This site asks a binder to cover exposed hydrophobic side chains while accommodating the acids and bases among them. It is a mostly helical surface with an adjoining loop, on a polymerase beta nucleotidyltransferase domain-containing protein from Desulfurobacteriaceae.

Target: MPLDLSIDREKEERFLEELRRIVLDLLNGKDCKVFLFGSRARGDYRRSSDADIAVEGLSEEEFKRFKRSLDELVEESFIPFTVDVVDLSRASDSLKEVVLKEGIEWK

Starting nanobody: QVQLQESGGGLVQAGGSLRLSCAASGRGVTILEAAWFRQTPGKEREFVAAIFFYIDFTLYADSVKGRLTISRGNAKNTVSLQMNVLKPDDTAVYYCAALLLSDGEYGLYWGQGTQVTVSS

The predicted pose of the binder on its target:
Amino acid sequence: MPLDLSIDREKEERFLEELRRIVLDLLNGKDCKVFLFGSRARGDYRRSSDADIAVEGLSEEEFKRFKRSLDELVEESFIPFTVDVVDLSRASDSLKEVVLKEGIEWK
Amino acid sequence: QVQLQESGGGLVQAGGSLRLSCAASGRGVTILEAAWFRQTPGKEREFVAAIFFYIDFTLYADSVKGRLTISRGNAKNTVSLQMNVLKPDDTAVYYCAALLLSDGEYGLYWGQGTQVTVSS
């Protein structure tokens, strides 16, 4: 059952902060960097927009485990948006440039 | 070993109050998000209220705003639903659902439900 949300910048930012805390908790004790990027980092998102997360400094196995855990958790969370998680360590140069230009560091 | 248990249901006259509680148990368990749902026979489960513990934020279904309040419970790892000015239409089985962290793993858990009956 979807929550009855209209686009409300305060509510969207609160839900994004909830996501940030979940991500930091899942990566507790890991030596890595985490960035928010994309429309939510720029501030031009729509209500249905994903939250775009980039992670740098995990091994490929660590990243795969983190992505699986986060995807499952977000699907079960009451937060009304989804996430797109990318491995910045193994990303294209163009994606790295996007994150460098607009990314907001979470960790 | 991780469980949610509701309590506080019962029979109450219209206009009365009840306080439901939901307790999470398990080693090292922490509630991250919780919600109350309710269900009457023959109908789908209905969202009532949610609380997001990290950000201390609450949401309510329109049908219950101003009458029902979700909050952290007084006991560790509990969530409460204060129900005031109860109406016969509030009669339902109330379910607690919670996103829990236990031993570094997250999971969504449901209680077994507690019956609330509001008589006229």

The structures and binding effects here are all computed, so experiments could tell a different story. Numbering runs sequentially along each chain, without an antibody scheme, and mutations are always in the binder.

## Mutant 1: I55W

I55, in CDR2, lies against target R14, E17 and E18. Tryptophan here is predicted to weaken binding severely. No reliable pose emerges, perhaps because the indole is too large to fit against this helix.

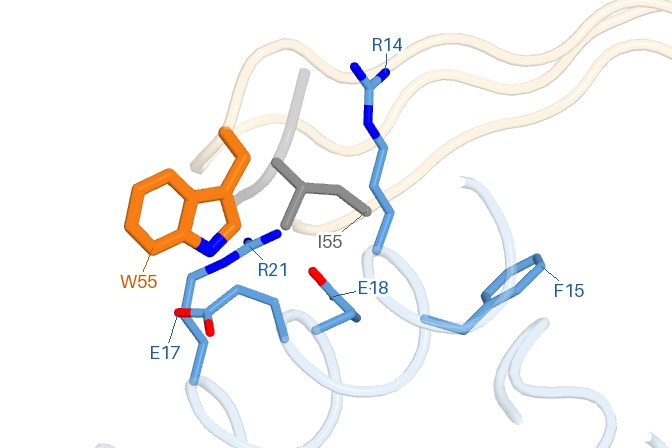
I55W near target R14, F15, E17, E18 and R21, with the old side chain gray, the new one orange and target residues blue. In every panel, a dashed line is a polar contact in that particular model; the text follows the consensus of the predictions, so the two can differ.

## Mutant 2: Y54K

The neighboring Y54 touches target E18, R21 and I22, and hydrogen bonds to D25 and, through its backbone, to R21. Changing it to lysine is predicted to weaken binding sharply. The binder's placement becomes uncertain, and repulsion from target R21 is a plausible cause.

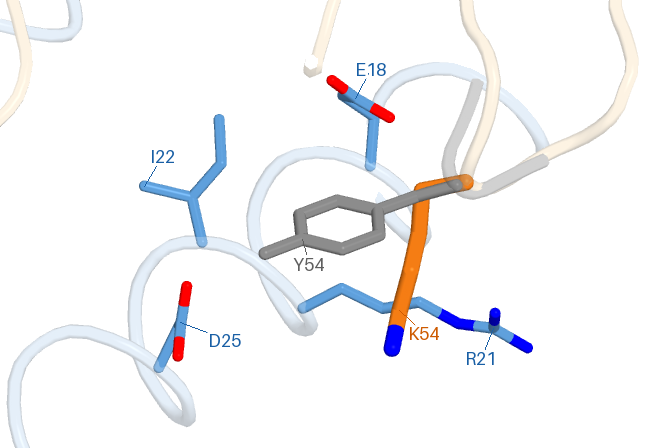
Y54K laid onto the earlier pose, with target E18, R21, I22 and D25.

## Mutant 3: E33Y

E33, in CDR1, sits against the like-charged target E18 and hydrogen bonds to target S77 and the F78 backbone. Tyrosine is predicted to weaken binding greatly. The complex is poorly defined, but a rigid ring probably cannot reproduce those bonds to the loop.

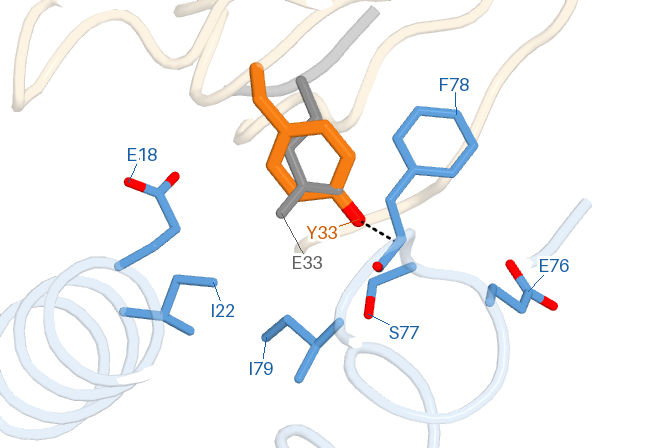
E33Y with target E18, I22, E76, S77, F78 and I79.

## Mutant 4: L108Y

In CDR3, L108 rests on target E76. A tyrosine in its place is predicted to weaken binding markedly. With no dependable pose, crowding near the target loop is only a guess.

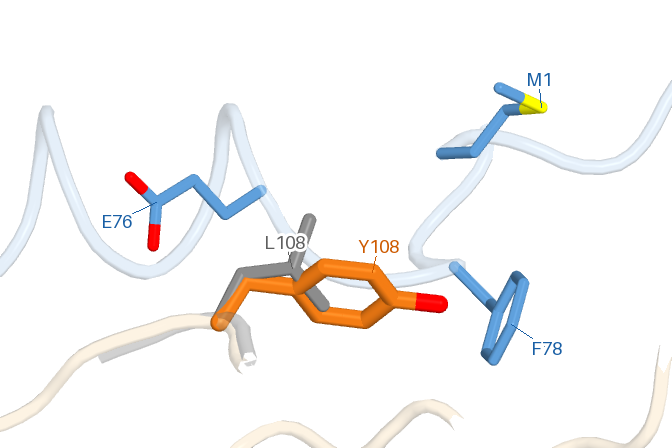
L108Y with target M1, E76 and F78.

## Mutant 5: A34Y

A34, in CDR1, only grazes target F78. Tyrosine is predicted to leave binding about the same, and is not kept. It finds no steady partner, though binder F47 and A50 now reach target F78, and binder L32 reaches target I22. Binder E33 and Y54 lose their packing against target E18, and E33 also against F78, so gains and losses may cancel.

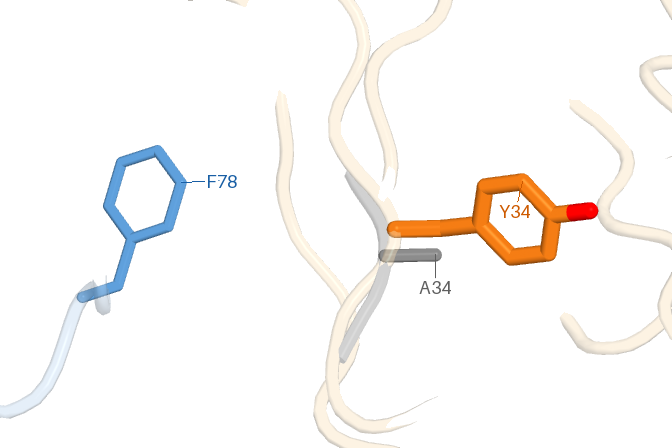
A34Y with target F78.

## Mutant 6: L99M

L99, in CDR3, contacts target L73 and S77. Methionine is predicted to weaken binding, though less drastically than the earlier setbacks. The pose is unresolved; branched leucine may fill this space better than a flexible chain.

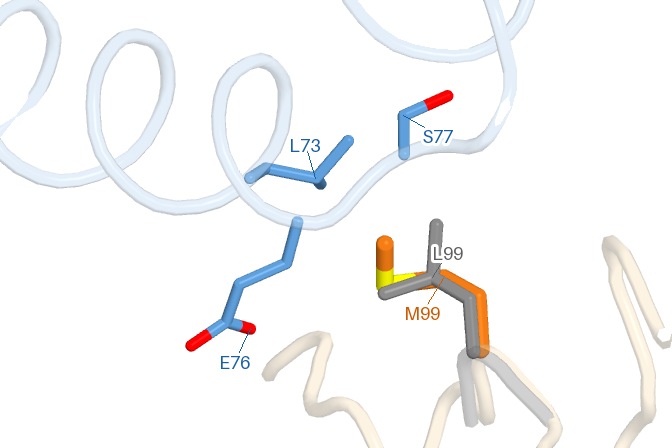
L99M with target L73, E76 and S77.

## Mutant 7: E33Y, I55K, Y106K

Alongside E33 at the target loop and I55 on the helix, this changes CDR3's Y106, which touches target L26 and L73 and hydrogen bonds to D25. The combination is predicted to weaken binding severely, and yields no trustworthy pose. E33Y did that alone, so we learn little about the lysines.

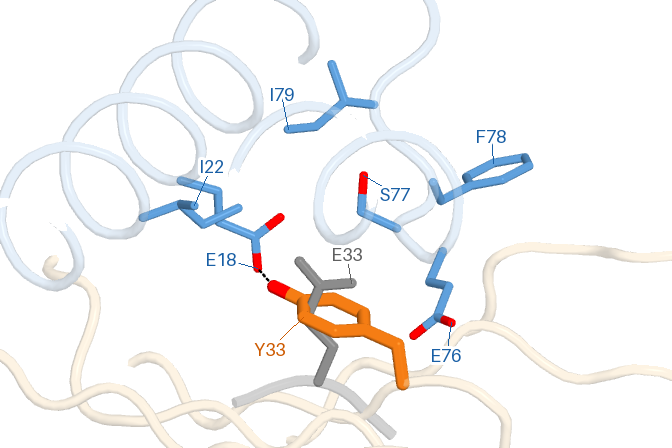
E33Y in the triple mutant, with target E18, I22, E76, S77, F78 and I79.

## Mutant 8: F52G, Y54G, I55P

CDR2's F52 lies against target F15, E18 and F78, while binder Y54 and I55 cover the helix around target E18. Replacing all three is predicted to weaken binding greatly. No clear arrangement survives, plausibly because the glycines remove packing surface and proline constrains the backbone.

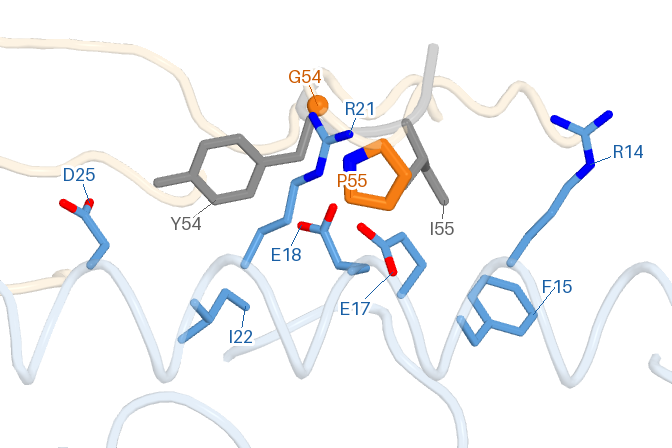
I55P and Y54G laid onto the earlier pose, with target R14, F15, E17, E18, R21, I22 and D25.

## Mutant 9: Y54E

Still working from the starting design, glutamate replaces the tyrosine that touches target E18, R21, I22 and D25. This is predicted to strengthen binding, giving a new best design so far. E54 retains only packing against target R21; binder L99 loses target L73, and binder K65 approaches the like-charged target K11. These contacts hardly explain the gain, though attraction to R21 would fit lysine's opposite effect.

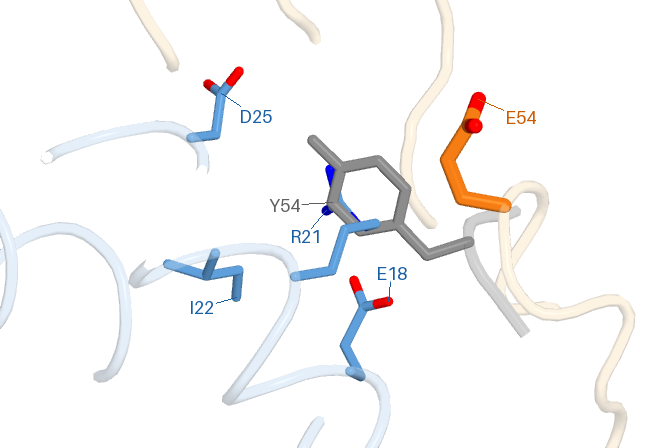
Y54E with target E18, R21, I22 and D25.

## Mutant 10: F57W

With E54 in place, CDR2's F57 touches target K11, R14 and F15. Enlarging it to tryptophan is predicted to strengthen binding, and the mutation is kept. W57 has the same partners, and its broader ring probably covers F15 and the long basic side chains better. Binder L59 regains contact with target K11, while binder Y106 loses its bond to target D25.

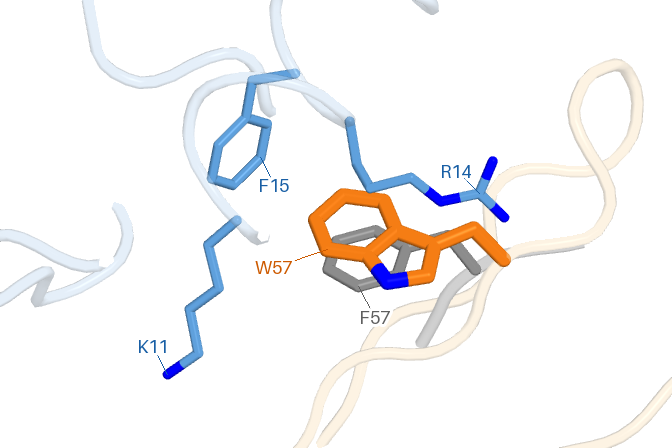
F57W with target K11, R14 and F15.

## Mutant 11: A35L, F52Y, D56S

Binder A35 and F52 both touch target F78, with F52 also meeting F15 and E18; binder D56 just brushes target R14. Together the mutations are predicted to weaken binding sharply. The pose is uncertain, and extra bulk around F78 is one possible cause.

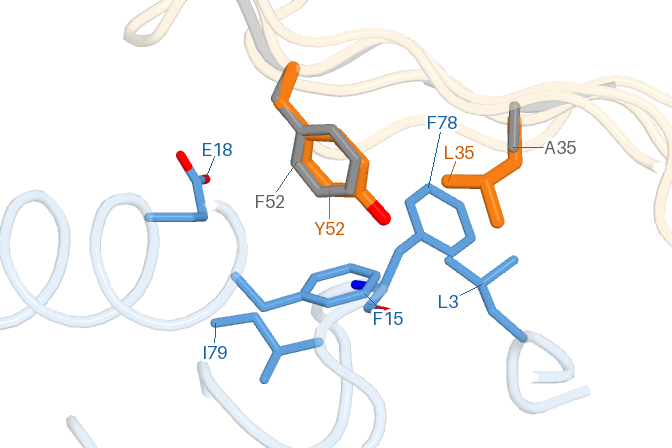
F52Y and A35L laid onto the earlier pose, with target L3, F15, E18, F78 and I79.

## Mutant 12: E33D, I55V, L108A

E33 bonds to the target loop, I55 meets target R14, E17 and E18, and L108 now touches target E76 and F78. Shortening all three is predicted to weaken binding greatly. No firm pose remains, suggesting that reach matters in at least one of these places.

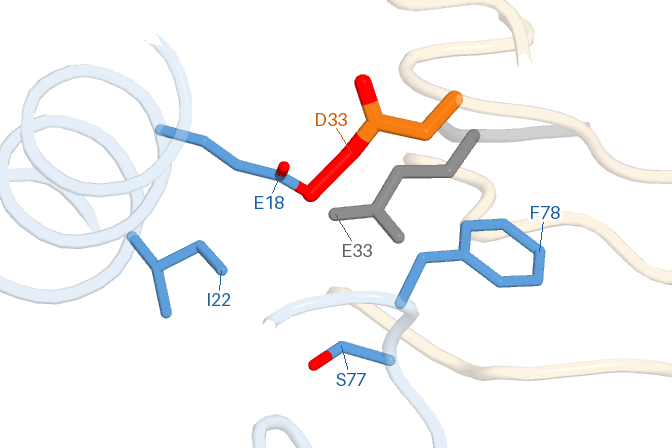
E33D with target E18, I22, S77 and F78.

## Mutant 13: L59M

L59, in CDR2, rests against target K11 and F15. Methionine is predicted to weaken binding severely, leaving no credible pose. As at binder position 99, leucine's shape may count for more than hydrophobicity alone.

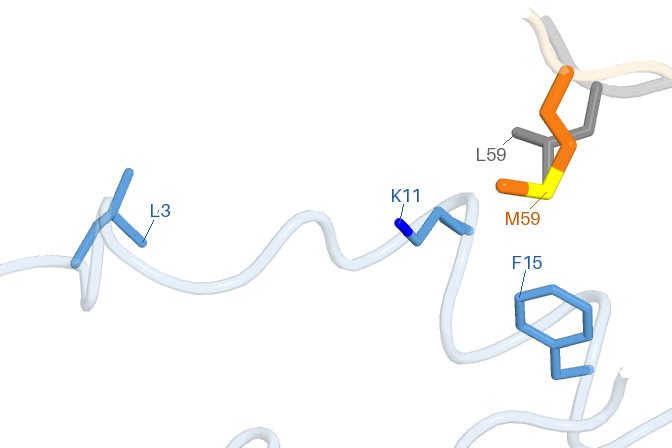
L59M with target L3, K11 and F15.

## Mutant 14: E33Q

Here an amide replaces the acid that holds target S77 and F78 beside target E18. Predicted binding is essentially unchanged, so E33 stays. Q33 keeps the F78 backbone bond and trades the hydrogen bond to S77 for one to E18, apparently an even exchange despite removing the like charge.

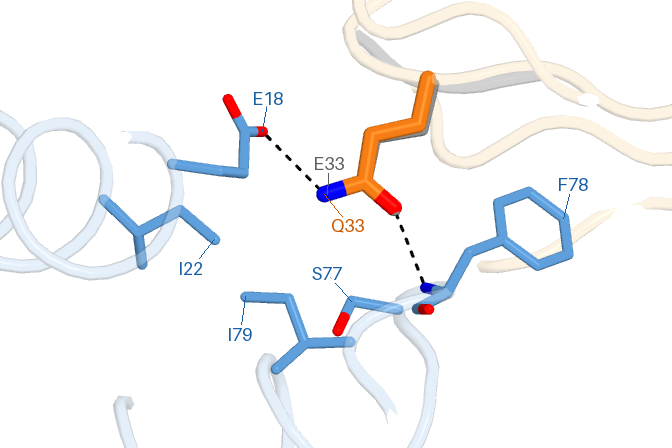
E33Q with target E18, I22, S77, F78 and I79.

## Mutant 15: E33L, L99F, G107L

E33 bonds to the target loop, L99 now lies on target E76 and S77, and CDR3's G107 skims E76. This set is predicted to weaken binding markedly. There is no reliable structure to read, but lost hydrogen bonds and crowding could both contribute.

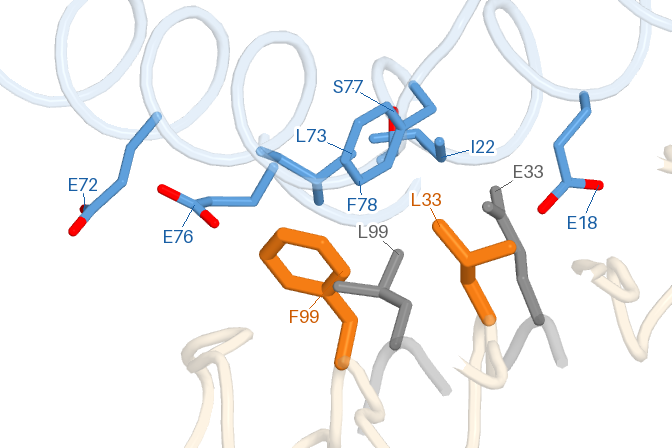
E33L and L99F with target E18, I22, E72, L73, E76, S77 and F78.

## Mutant 16: E33L, F52L, E54I

Binder E33 and F52 share target E18 and F78, and in the best design so far E54 sits near the like-charged target D25. Making all three aliphatic is predicted to weaken binding greatly. The binder finds no settled position; losing polar bonds and an aromatic ring may outweigh any relief of repulsion.

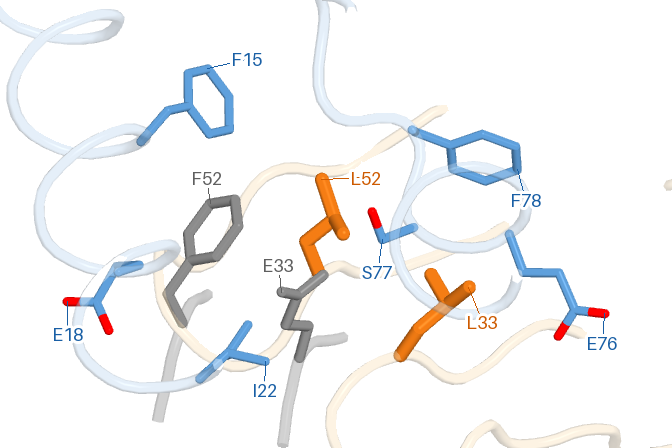
E33L and F52L with target F15, E18, I22, E76, S77 and F78.

## Mutant 17: E33Q, E54S, Y106F

The same two binder acids face target E18 and D25, while Y106 touches target L73. These mutations are predicted to strengthen binding, and all are carried forward. Q33 and S54 both hydrogen bond to target E18, and F106 stays on L73. Replacing repulsion with neutral hydrogen bonding is a likely reason, but E33Q alone made little difference and no single mutation can take the credit.

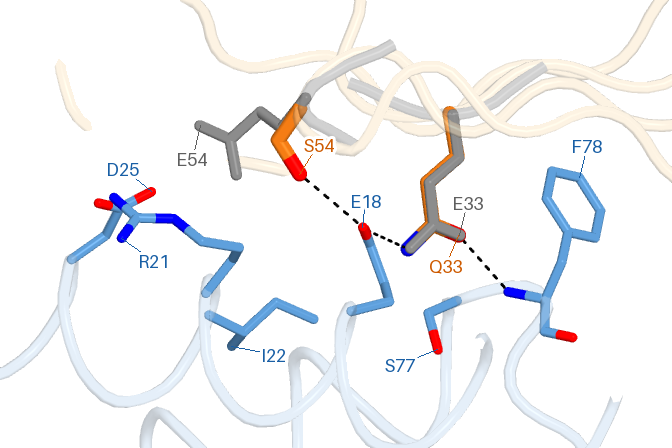
E33Q and E54S with target E18, R21, I22, D25, S77 and F78.

## Mutant 18: G28N

G28, in CDR1, makes no lasting contact with the target. Asparagine is predicted to leave binding much as it was, and is not kept. N28 also lacks a partner, which probably explains the indifference, although binder K65 again comes near target K11.

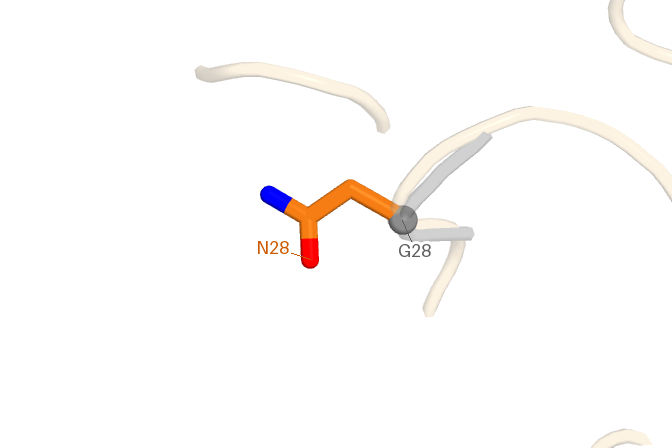
G28N, with no target residue close enough to draw.

## What this target wants

The best design overall is mutant 17, predicted to bind far more strongly than the start, from which it differs by E33Q, Y54S, F57W and Y106F.

Final design: QVQLQESGGGLVQAGGSLRLSCAASGRGVTILQAAWFRQTPGKEREFVAAIFFSIDWTLYADSVKGRLTISRGNAKNTVSLQMNVLKPDDTAVYYCAALLLSDGEFGLYWGQGTQVTVSS

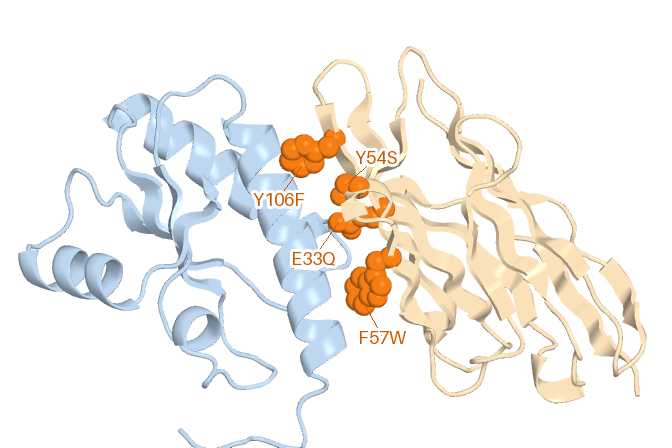
The final complex, with the target pale blue, the binder pale orange and side chains that differ from the start as orange spheres.

The predictions favor closely fitted hydrophobic cover for the target's two phenylalanines at this site. Binder A35, F37 and L108 surround target F78, binder W57 and L59 cover target F15 and K11, and binder F52 bridges the two rings. Position 57 benefits from a larger aromatic, while binder L99 and F106 supply nonpolar cover for target L73.

Around target E18, the favored combination is neutral and polar: glutamine at binder position 33, long enough to reach the F78 backbone as glutamate does, and serine at 54. Glutamate at 54 is also preferred to the original tyrosine.

The predictions argue against lysine at 54, tyrosine at 33 or 108, tryptophan in place of I55, and methionine in place of L59 or L99. Every mutant that replaces F52 also fares badly, though always with other mutations present, so keeping it is the cautious choice.